The target was RraB from Flavobacteriaceae, a protein inhibitor of ribonuclease E, and the sequence used may cover only one domain. Its binding site spread across several strands bearing aromatic and acidic side chains, together with a neighbouring helix and loops.

Target sequence: MKLIDKSTILEVFEDIRQKGEWDINRELLYGYFFLDENRQKLKTVGDNLKKNGYTFVDIFKAESEENEKAEMYYLHIEKVEIHSVDSLFERNIEFYKVAEKFGINSYDGFDIGDV

The starting design was a minibinder of 94 residues: GPSAAEIGKPLMVQVIERGDRVVFFYKLRMPDGVTLIRRDQVPLEDVDEELEELLEEMVDAVRHFVPEVSEENLERFRQLAREHVAELLARRAQ

Folding the sequences together gives this model.
Amino acid sequence: MKLIDKSTILEVFEDIRQKGEWDINRELLYGYFFLDENRQKLKTVGDNLKKNGYTFVDIFKAESEENEKAEMYYLHIEKVEIHSVDSLFERNIEFYKVAEKFGINSYDGFDIGDV
Amino acid sequence: GPSAAEIGKPLMVQVIERGDRVVFFYKLRMPDGVTLIRRDQVPLEDVDEELEELLEEMVDAVRHFVPEVSEENLERFRQLAREHVAELLARRAQ
């Protein structure tokens, strides 16, 4: 598994700063994505995270090839947060561990948007 | 690292309605194997007329972050985005 490193997070932060629409140092809407073939496991993760202030957005079908395995699904959750490069890196480590704890195929990363 | 076919492959495209906007989420597989997820949006009332321009902007972003992406994967990305928008609009019309 290749973890998202701090240099990648920094590039994302600098892209946001260059666009000039948002202040990376304020509250932004962070999205997080988990991938698994079992929708019930994803729902369980989502329900668990709702207790910690995350909002459930959706469980939706991943795009697949005809010669691939069983269908895969994404869990999409969100939270309004303030992050530095360091704190978002630690959040990603936390979610890699959540994926391991619940037997989820993978934690696929984050996005950043306006509130 | 990822194969040439996997670089820039559109394995995740999500299109949702949020308030008065249509929001796109999509995954990029970087050459070093890291995934990056990006987000773009357009006003819902404009989506039919502005979709192709927004797709061009999103494709430009994909090329910027994943210069090795194939034209086949870019065209598949465009098609998936169009399909998901069409599905969203069809559900609204119900």
């Amino acid at each position: 598994m290749k973890l998202i490193d701090k240099s990648t997070i920094l590039e994302v932060f600098e892209d946001i700063r260059q666009k000039g629409e948002w202040d990376i140092n304020r509250e932004l809407l962070y999205g997080y994505f988990f991938l698994d073939e079992n929708r019930q496991k994803l729902k369980t993760v989502g329900d668990n995270l709702k207790k910690n202030g995350y909002t459930f957005v959706d469980i939706f079908k991943a795009e697949s090839e005809e010669n691939e395995k069983a269908e895969m699904y994404y869990l999409h959750i969100e939270k309004v947060e303030i992050h530095s490069v360091d704190s978002l890196f630690e959040r990603n480590i936390e979610f890699y561990k959540v994926a391991e704890k619940f037997g989820i195929n993978s934690y696929d990363g984050f996005d950043i948007g306006d509130v | 690292g990822p194969s040439a076919a996997e670089i820039g492959k559109p394995l995740m495209v999500q299109v949702i309605e949020r308030g008065d906007r249509v929001v796109f989420f999509y995954k990029l597989r970087m050459p070093d194997g890291v995934t990056l997820i990006r987000r773009d949006q357009v006003p819902l009332e404009d989506v039919d007329e502005e979709l192709e321009e927004l797709l061009e902007e999103m494709v430009d972003a994909v090329r910027h972050f994943v210069p090795e992406v194939s034209e086949e994967n870019l065209e598949r990305f465009r098609q998936l985005a169009r399909e998901h928008v069409a599905e969203l609009l069809a559900r609204r019309a119900q």

Every structure and binding outcome described here came from computational prediction, and none was measured in an assay. Each candidate was made from the best design so far, called the reference, and compared with it. All swaps were in the binder.

## Candidate 1: Arg38Leu

Arg38, on the binder's third strand, formed a salt bridge with target Asp15 while lying near the like charge of target Lys19. Compared with the reference, the binder carrying Arg38Leu showed a large loss of predicted affinity. Leucine found no lasting partner, and binder Gln14 stopped packing against target His76. The salt bridge had probably been worth more than any repulsion from the lysine.

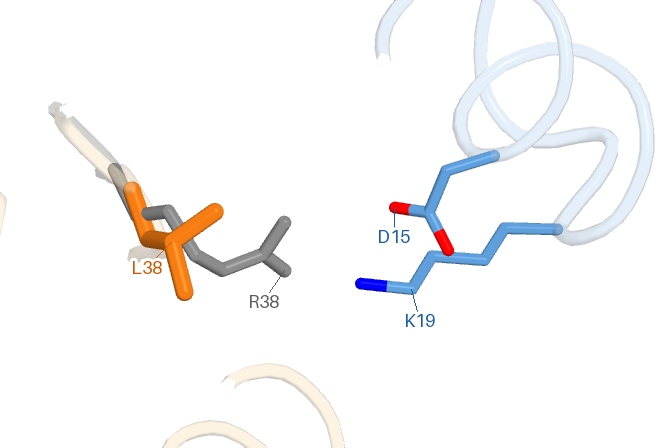
Arg38Leu beside target Asp15 and Lys19, with the old side chain gray, the new one orange and target residues blue. Here and below, any dashes link polar atoms that lie close in one sampled model; the text counts only contacts that most of the models share.

## Candidate 2: Arg18Ile

Arg18, on the binder's first strand, paired with target Glu78. Arg18Ile was a large loss for predicted binding. The complex could not be modelled with confidence, so the new contacts were unknown. A short, uncharged side chain could not have replaced the salt bridge, which may account for the result.

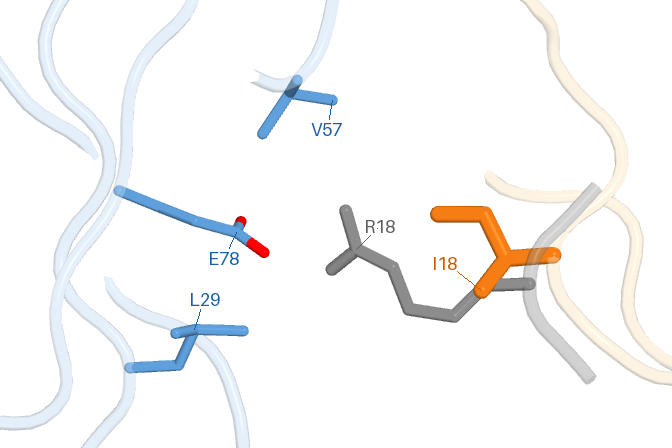
Arg18Ile with target Leu29, Val57 and Glu78.

## Candidate 3: Arg18Met

Arg18Met replaced the same partner of target Glu78 with a long, flexible, neutral residue. Relative to the reference, it greatly weakened the modelled association. Methionine made no consistent contact with the target. Taken with the isoleucine result, this suggested that the position needed positive charge as well as reach.

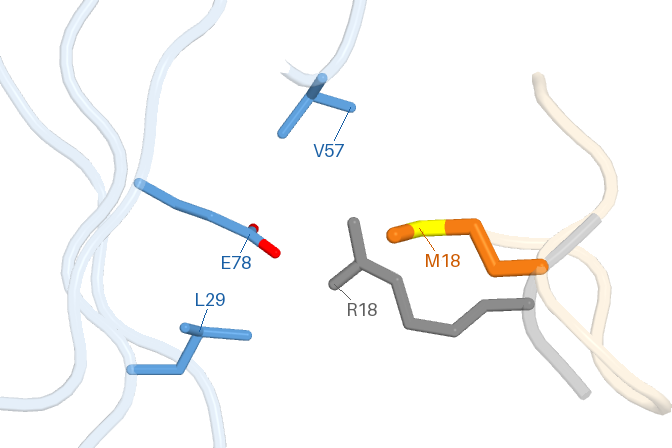
Arg18Met with target Leu29, Val57 and Glu78.

## Candidate 4: Ile37Phe

Ile37, in a binder loop, rested against target Phe33, Gly109, Phe110 and Asp111. The Ile37Phe variant was predicted to bind worse and was dropped. The ring still met Phe33 but otherwise shifted to target Tyr74 and Asp108. Despite some new contacts elsewhere, binder Met12 lost its packing against target Phe33, Phe60 and Tyr74, so the larger side chain may have crowded out its neighbour.

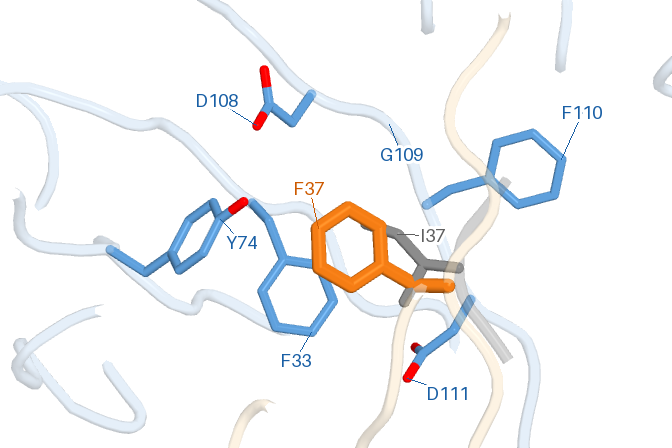
Ile37Phe with target Phe33, Tyr74 and the stretch from Asp108 to Asp111.

## Candidate 5: Val85Leu

Val85, in the binder's second helix, had no regular contact with the target. The binder carrying Val85Leu showed a gain in predicted affinity and became the reference. Leucine also stayed clear of the target, so contacts did not explain the gain. It may have steadied the helix, which leucine generally suits better than valine and from which binder Leu80 and His84 reached target Glu63.

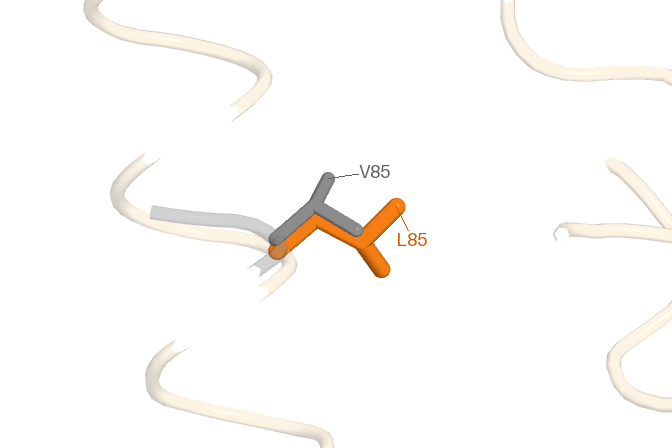
Val85Leu, with no target residue near enough to be drawn.

## Candidate 6: Val34Thr

Val34, in a binder loop, lay against target Lys2. Val34Thr was a loss for predicted binding. Threonine kept that contact, and binder Phe65 gained one with target Glu11, leaving no obvious cause. Since threonine resembles valine with a hydroxyl in place of a methyl, the position may have preferred a nonpolar surface.

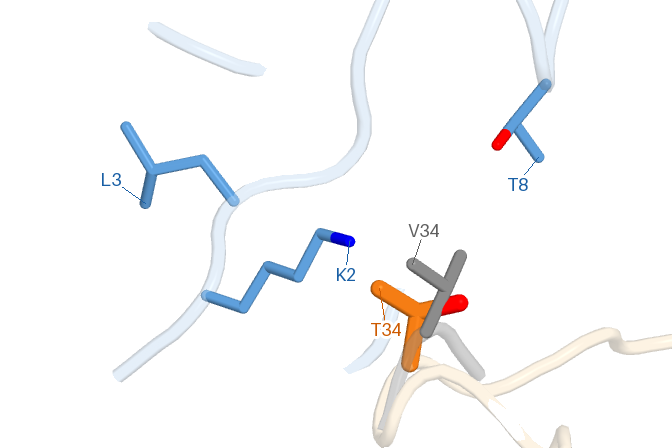
Val34Thr with target Lys2, Leu3 and Thr8.

## Candidate 7: Ile37Leu

Ile37Leu exchanged the residue lying on target Phe33 and Gly109 to Asp111 for its isomer. Relative to the reference, it sharply weakened the computed association. Leucine still touched Phe33, Phe110 and Asp111 but missed Gly109. With size and hydrophobicity almost unchanged, the likely cause was shape: leucine branches one carbon farther from the backbone.

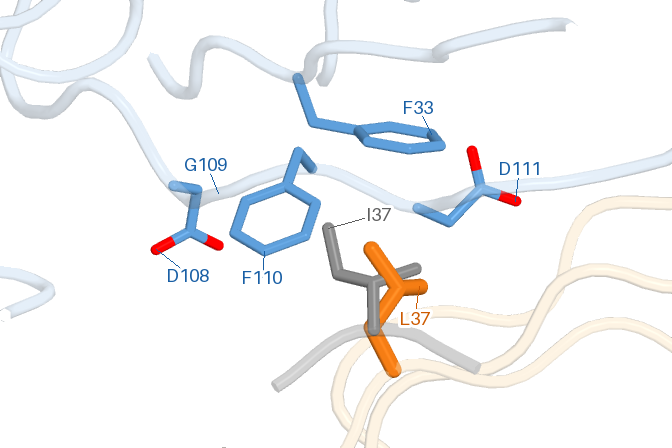
Ile37Leu with target Phe33 and Asp108 to Asp111.

## Candidate 8: Met12Val + Ile37Val

Met12, on the binder's first strand, lay across target Phe33, Phe60 and Tyr74, while Ile37 met Phe33 from the loop and also covered target Gly109 to Asp111. The Met12Val + Ile37Val variant was predicted to bind far worse and was set aside. Val12 no longer reached Phe33, Val37 fell short of Gly109, and binder Gln14 lost its packing on target His76. The smaller side chains probably left the interface underfilled, though their separate effects were unknown.

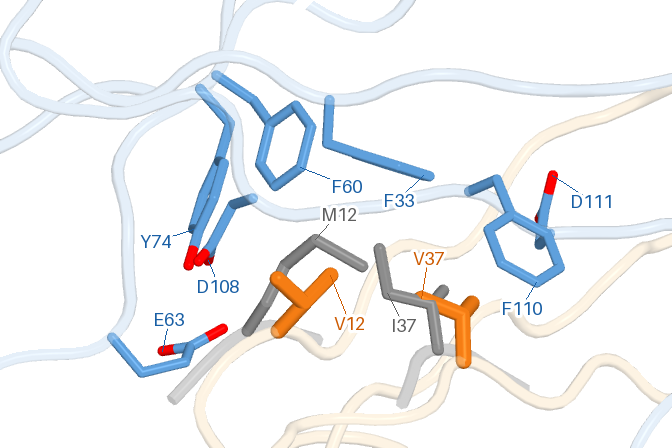
Met12Val + Ile37Val with target residues including Phe33, Phe60, Tyr74 and Phe110.

## Candidate 9: Thr35Pro

Thr35, in the binder loop, made a hydrogen bond to the backbone of target Asp108. Against the reference, the binder carrying Thr35Pro showed higher predicted affinity, and the swap was carried forward with Val85Leu. Proline gave up the hydrogen bond and settled against target Ile4. This nonpolar contact, perhaps helped by a stiffer loop, seemed to outweigh the lost bond.

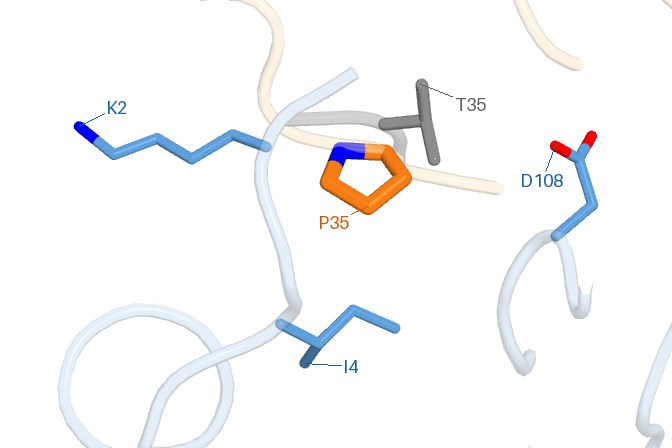
Thr35Pro with target Lys2, Ile4 and Asp108.

## Candidate 10: Phe25Gly + Val34Ile

Phe25, on the binder's second strand, contacted target Phe33, His76 and Asp111, and Val34 now leaned on target Thr8. Phe25Gly + Val34Ile was a heavy loss for predicted binding. Glycine offered no steady contact, and Ile34 met target Lys2 instead. Binder Pro35, Ile37 and Arg39 lost touch with target Ile4, Phe33 and Gly113, respectively. A cavity or a loosened strand at position 25 was a plausible cause, but neither swap was tested alone.

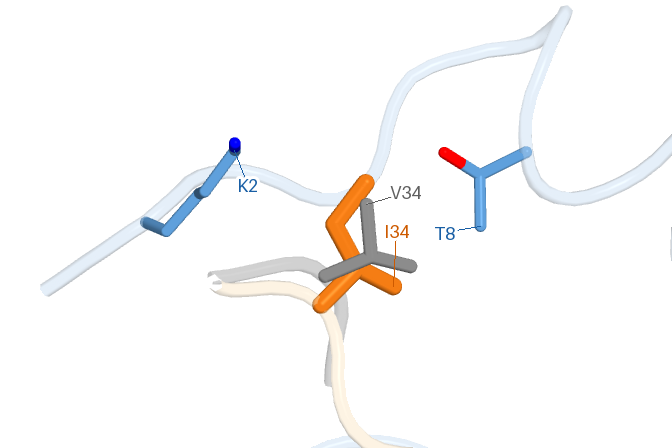
Val34Ile with target Lys2 and Thr8.

## Candidate 11: Leu11Phe + Gln14Glu

On the binder's first strand, Leu11 formed a backbone-to-backbone hydrogen bond with target Glu63. Gln14 lay against target Phe60 and His76 and hydrogen-bonded to the histidine. Relative to the reference, Leu11Phe + Gln14Glu greatly weakened the predicted association. Those contacts survived, but Glu14 placed a negative charge near target Asp58. Binder Val13 also lost a backbone hydrogen bond to Glu63, and Pro35 left target Ile4. Repulsion may have contributed, although an effect of Phe11 could not be excluded.

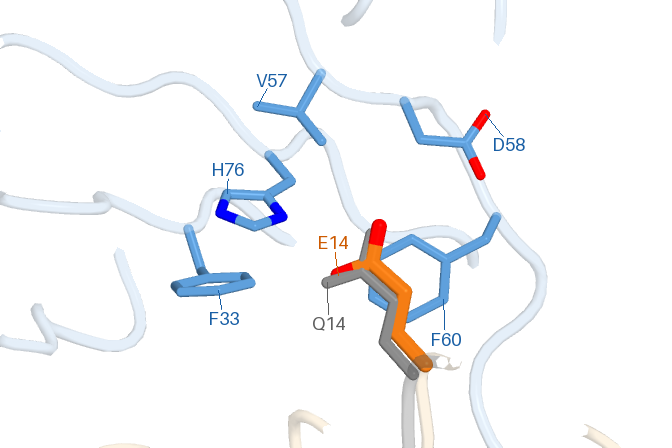
Gln14Glu with target residues including Asp58, Phe60 and His76.

## Candidate 12: Phe25Arg

Phe25Arg put a positive charge where the ring had touched target Phe33, His76 and Asp111. This variant was predicted to bind worse and was dropped. Arginine stayed against Phe33 and formed a salt bridge with Asp111, but no longer met His76. Binder Gln14 also lost its packing there, and binder Arg38 parted from target Asp15. The new ion pair apparently did not repay the disturbance around it.

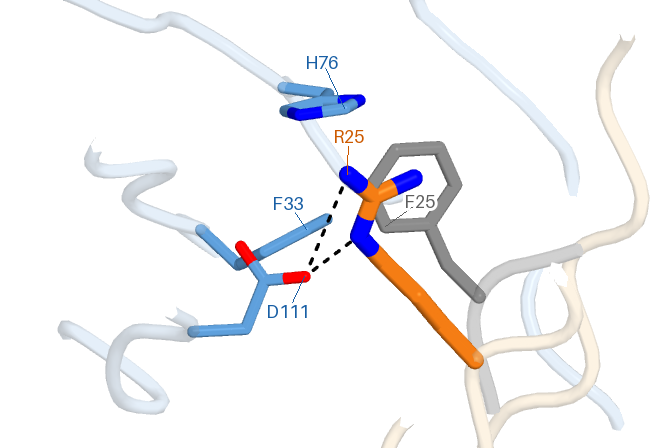
Phe25Arg with target Phe33, His76 and Asp111.

## Candidate 13: Lys27Arg + Ala61Glu

Lys27, on the binder's second strand, formed a salt bridge with target Asp108 and a hydrogen bond to its backbone. Ala61, in the first helix, had no stable target contact. The binder carrying Lys27Arg + Ala61Glu showed a gain in predicted affinity and became the new reference.

Arg27 kept the salt bridge, packed against Asp108 and hydrogen-bonded to target Tyr74, while binder Pro35 also came to touch Asp108. Glu61 paired with target Lys19, though it lay near the like charge of target Asp15. Arginine's broad charged group and the added ion pair could each have helped, and the credit could not be divided.

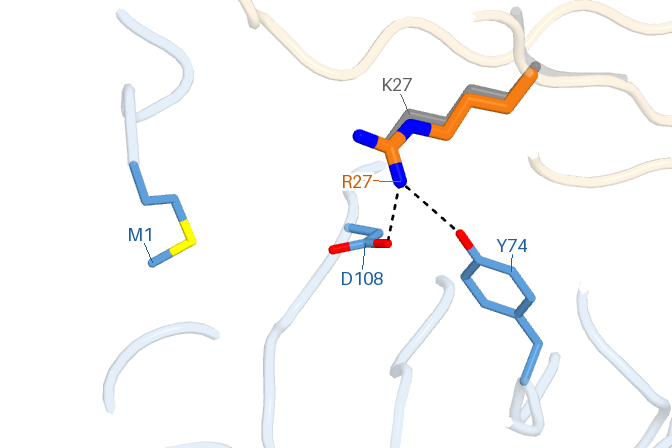
Lys27Arg with target Met1, Tyr74 and Asp108.

## Candidate 14: Glu61Trp

The newly introduced Glu61 bridged to target Lys19, close to target Asp15. Glu61Trp was a large loss for predicted binding. Tryptophan only grazed these residues. The result was consistent with a useful salt bridge, but a bulky ring beside charged groups could have carried its own cost.

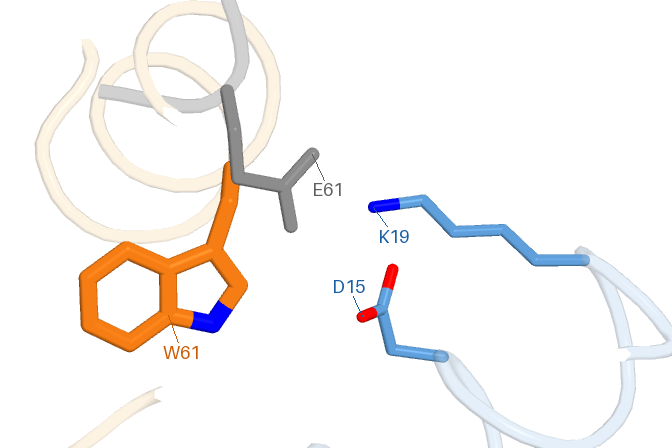
Glu61Trp with target Asp15 and Lys19.

## Candidate 15: Gln14Ile

Gln14 combined packing on target Phe60 and His76 with a hydrogen bond to the latter. Relative to the reference, Gln14Ile severely weakened the modelled association. Isoleucine retained only Phe60, and binder Ile37 lost contact with target Phe110. Together with the earlier glutamate variant, this hinted that a neutral side chain able to hydrogen-bond suited the position best.

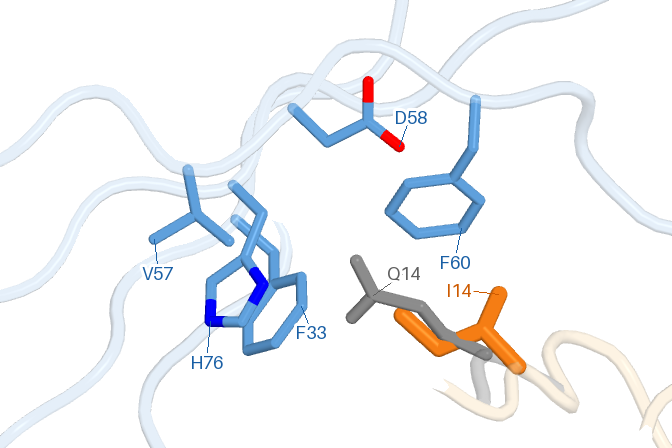
Gln14Ile with target residues including Phe33, Phe60 and His76.

## Candidate 16: Phe25Val

Phe25Val shrank the side chain that spanned target Phe33, His76 and Asp111. The variant brought no clear gain or loss in predicted binding, and the reference stood. Valine touched only Phe33, while binder Pro35 picked up target Met1. The aromatic ring thus appeared dispensable, provided a nonpolar side chain still met Phe33.

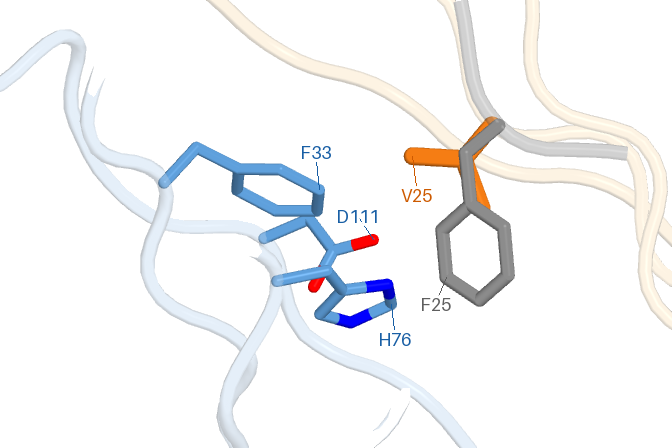
Phe25Val with target Phe33, His76 and Asp111.

## Candidate 17: Ser3Pro + Ile37Phe

Ser3, in a loop at the binder's amino terminus, had no persistent target contact, whereas Ile37 sat on target Phe33 and Gly109 to Asp111. Compared with the reference, the binder carrying Ser3Pro + Ile37Phe showed a large loss of predicted affinity.

Pro3 likewise stayed off the target. Phe37 kept the isoleucine's contacts and added target Tyr74 and Asp108, but binder Arg27 lost its hydrogen bond and salt bridge to those same residues, and binder Phe25 left Phe33. As in candidate 4, the ring seemed to displace its neighbours, although Ser3Pro may have shared in the loss.

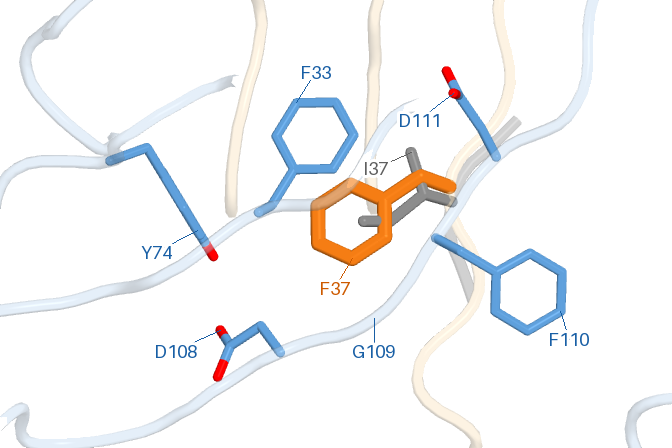
Ile37Phe with target Phe33, Tyr74 and Asp108 to Asp111.

## What the predictions favored

The best design was candidate 13, which carried Lys27Arg + Thr35Pro + Ala61Glu + Val85Leu. It was predicted to bind far better than the starting design, with a confidently modelled interface.

Final sequence: GPSAAEIGKPLMVQVIERGDRVVFFYRLRMPDGVPLIRRDQVPLEDVDEELEELLEEMVDEVRHFVPEVSEENLERFRQLAREHLAELLARRAQ

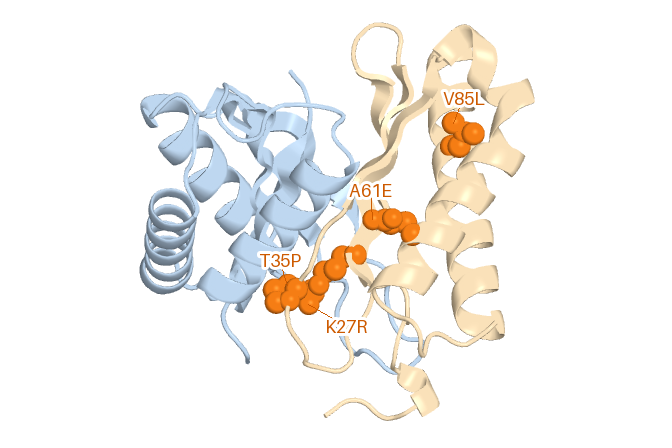
The final complex, with the target pale blue, the binder pale orange and the side chains that differ from the start as orange spheres.

At the centre, the predictions favored closely fitted nonpolar side chains around target Phe33. The binder retained methionine at 12, did best with isoleucine at 37, and accepted phenylalanine or valine at 25. Neutral, polar Gln14 suited target His76, beside the first strand's backbone bonds to target Glu63.

Around this centre they favored complementary charges: binder Arg18 facing target Glu78, Arg38 facing Asp15 and, as a jointly tested pair, Arg27 facing Asp108 and Glu61 facing Lys19. In the binder loop they preferred valine at 34 and proline at 35, and away from the interface, leucine at 85.

The swaps to avoid, by these predictions, were those that traded a salt bridge for a hydrophobic residue, reshaped Ile37, put arginine at 25 or, less certainly, brought an acid near target Asp58. New contacts tended not to pay when they came at the expense of neighbouring ones.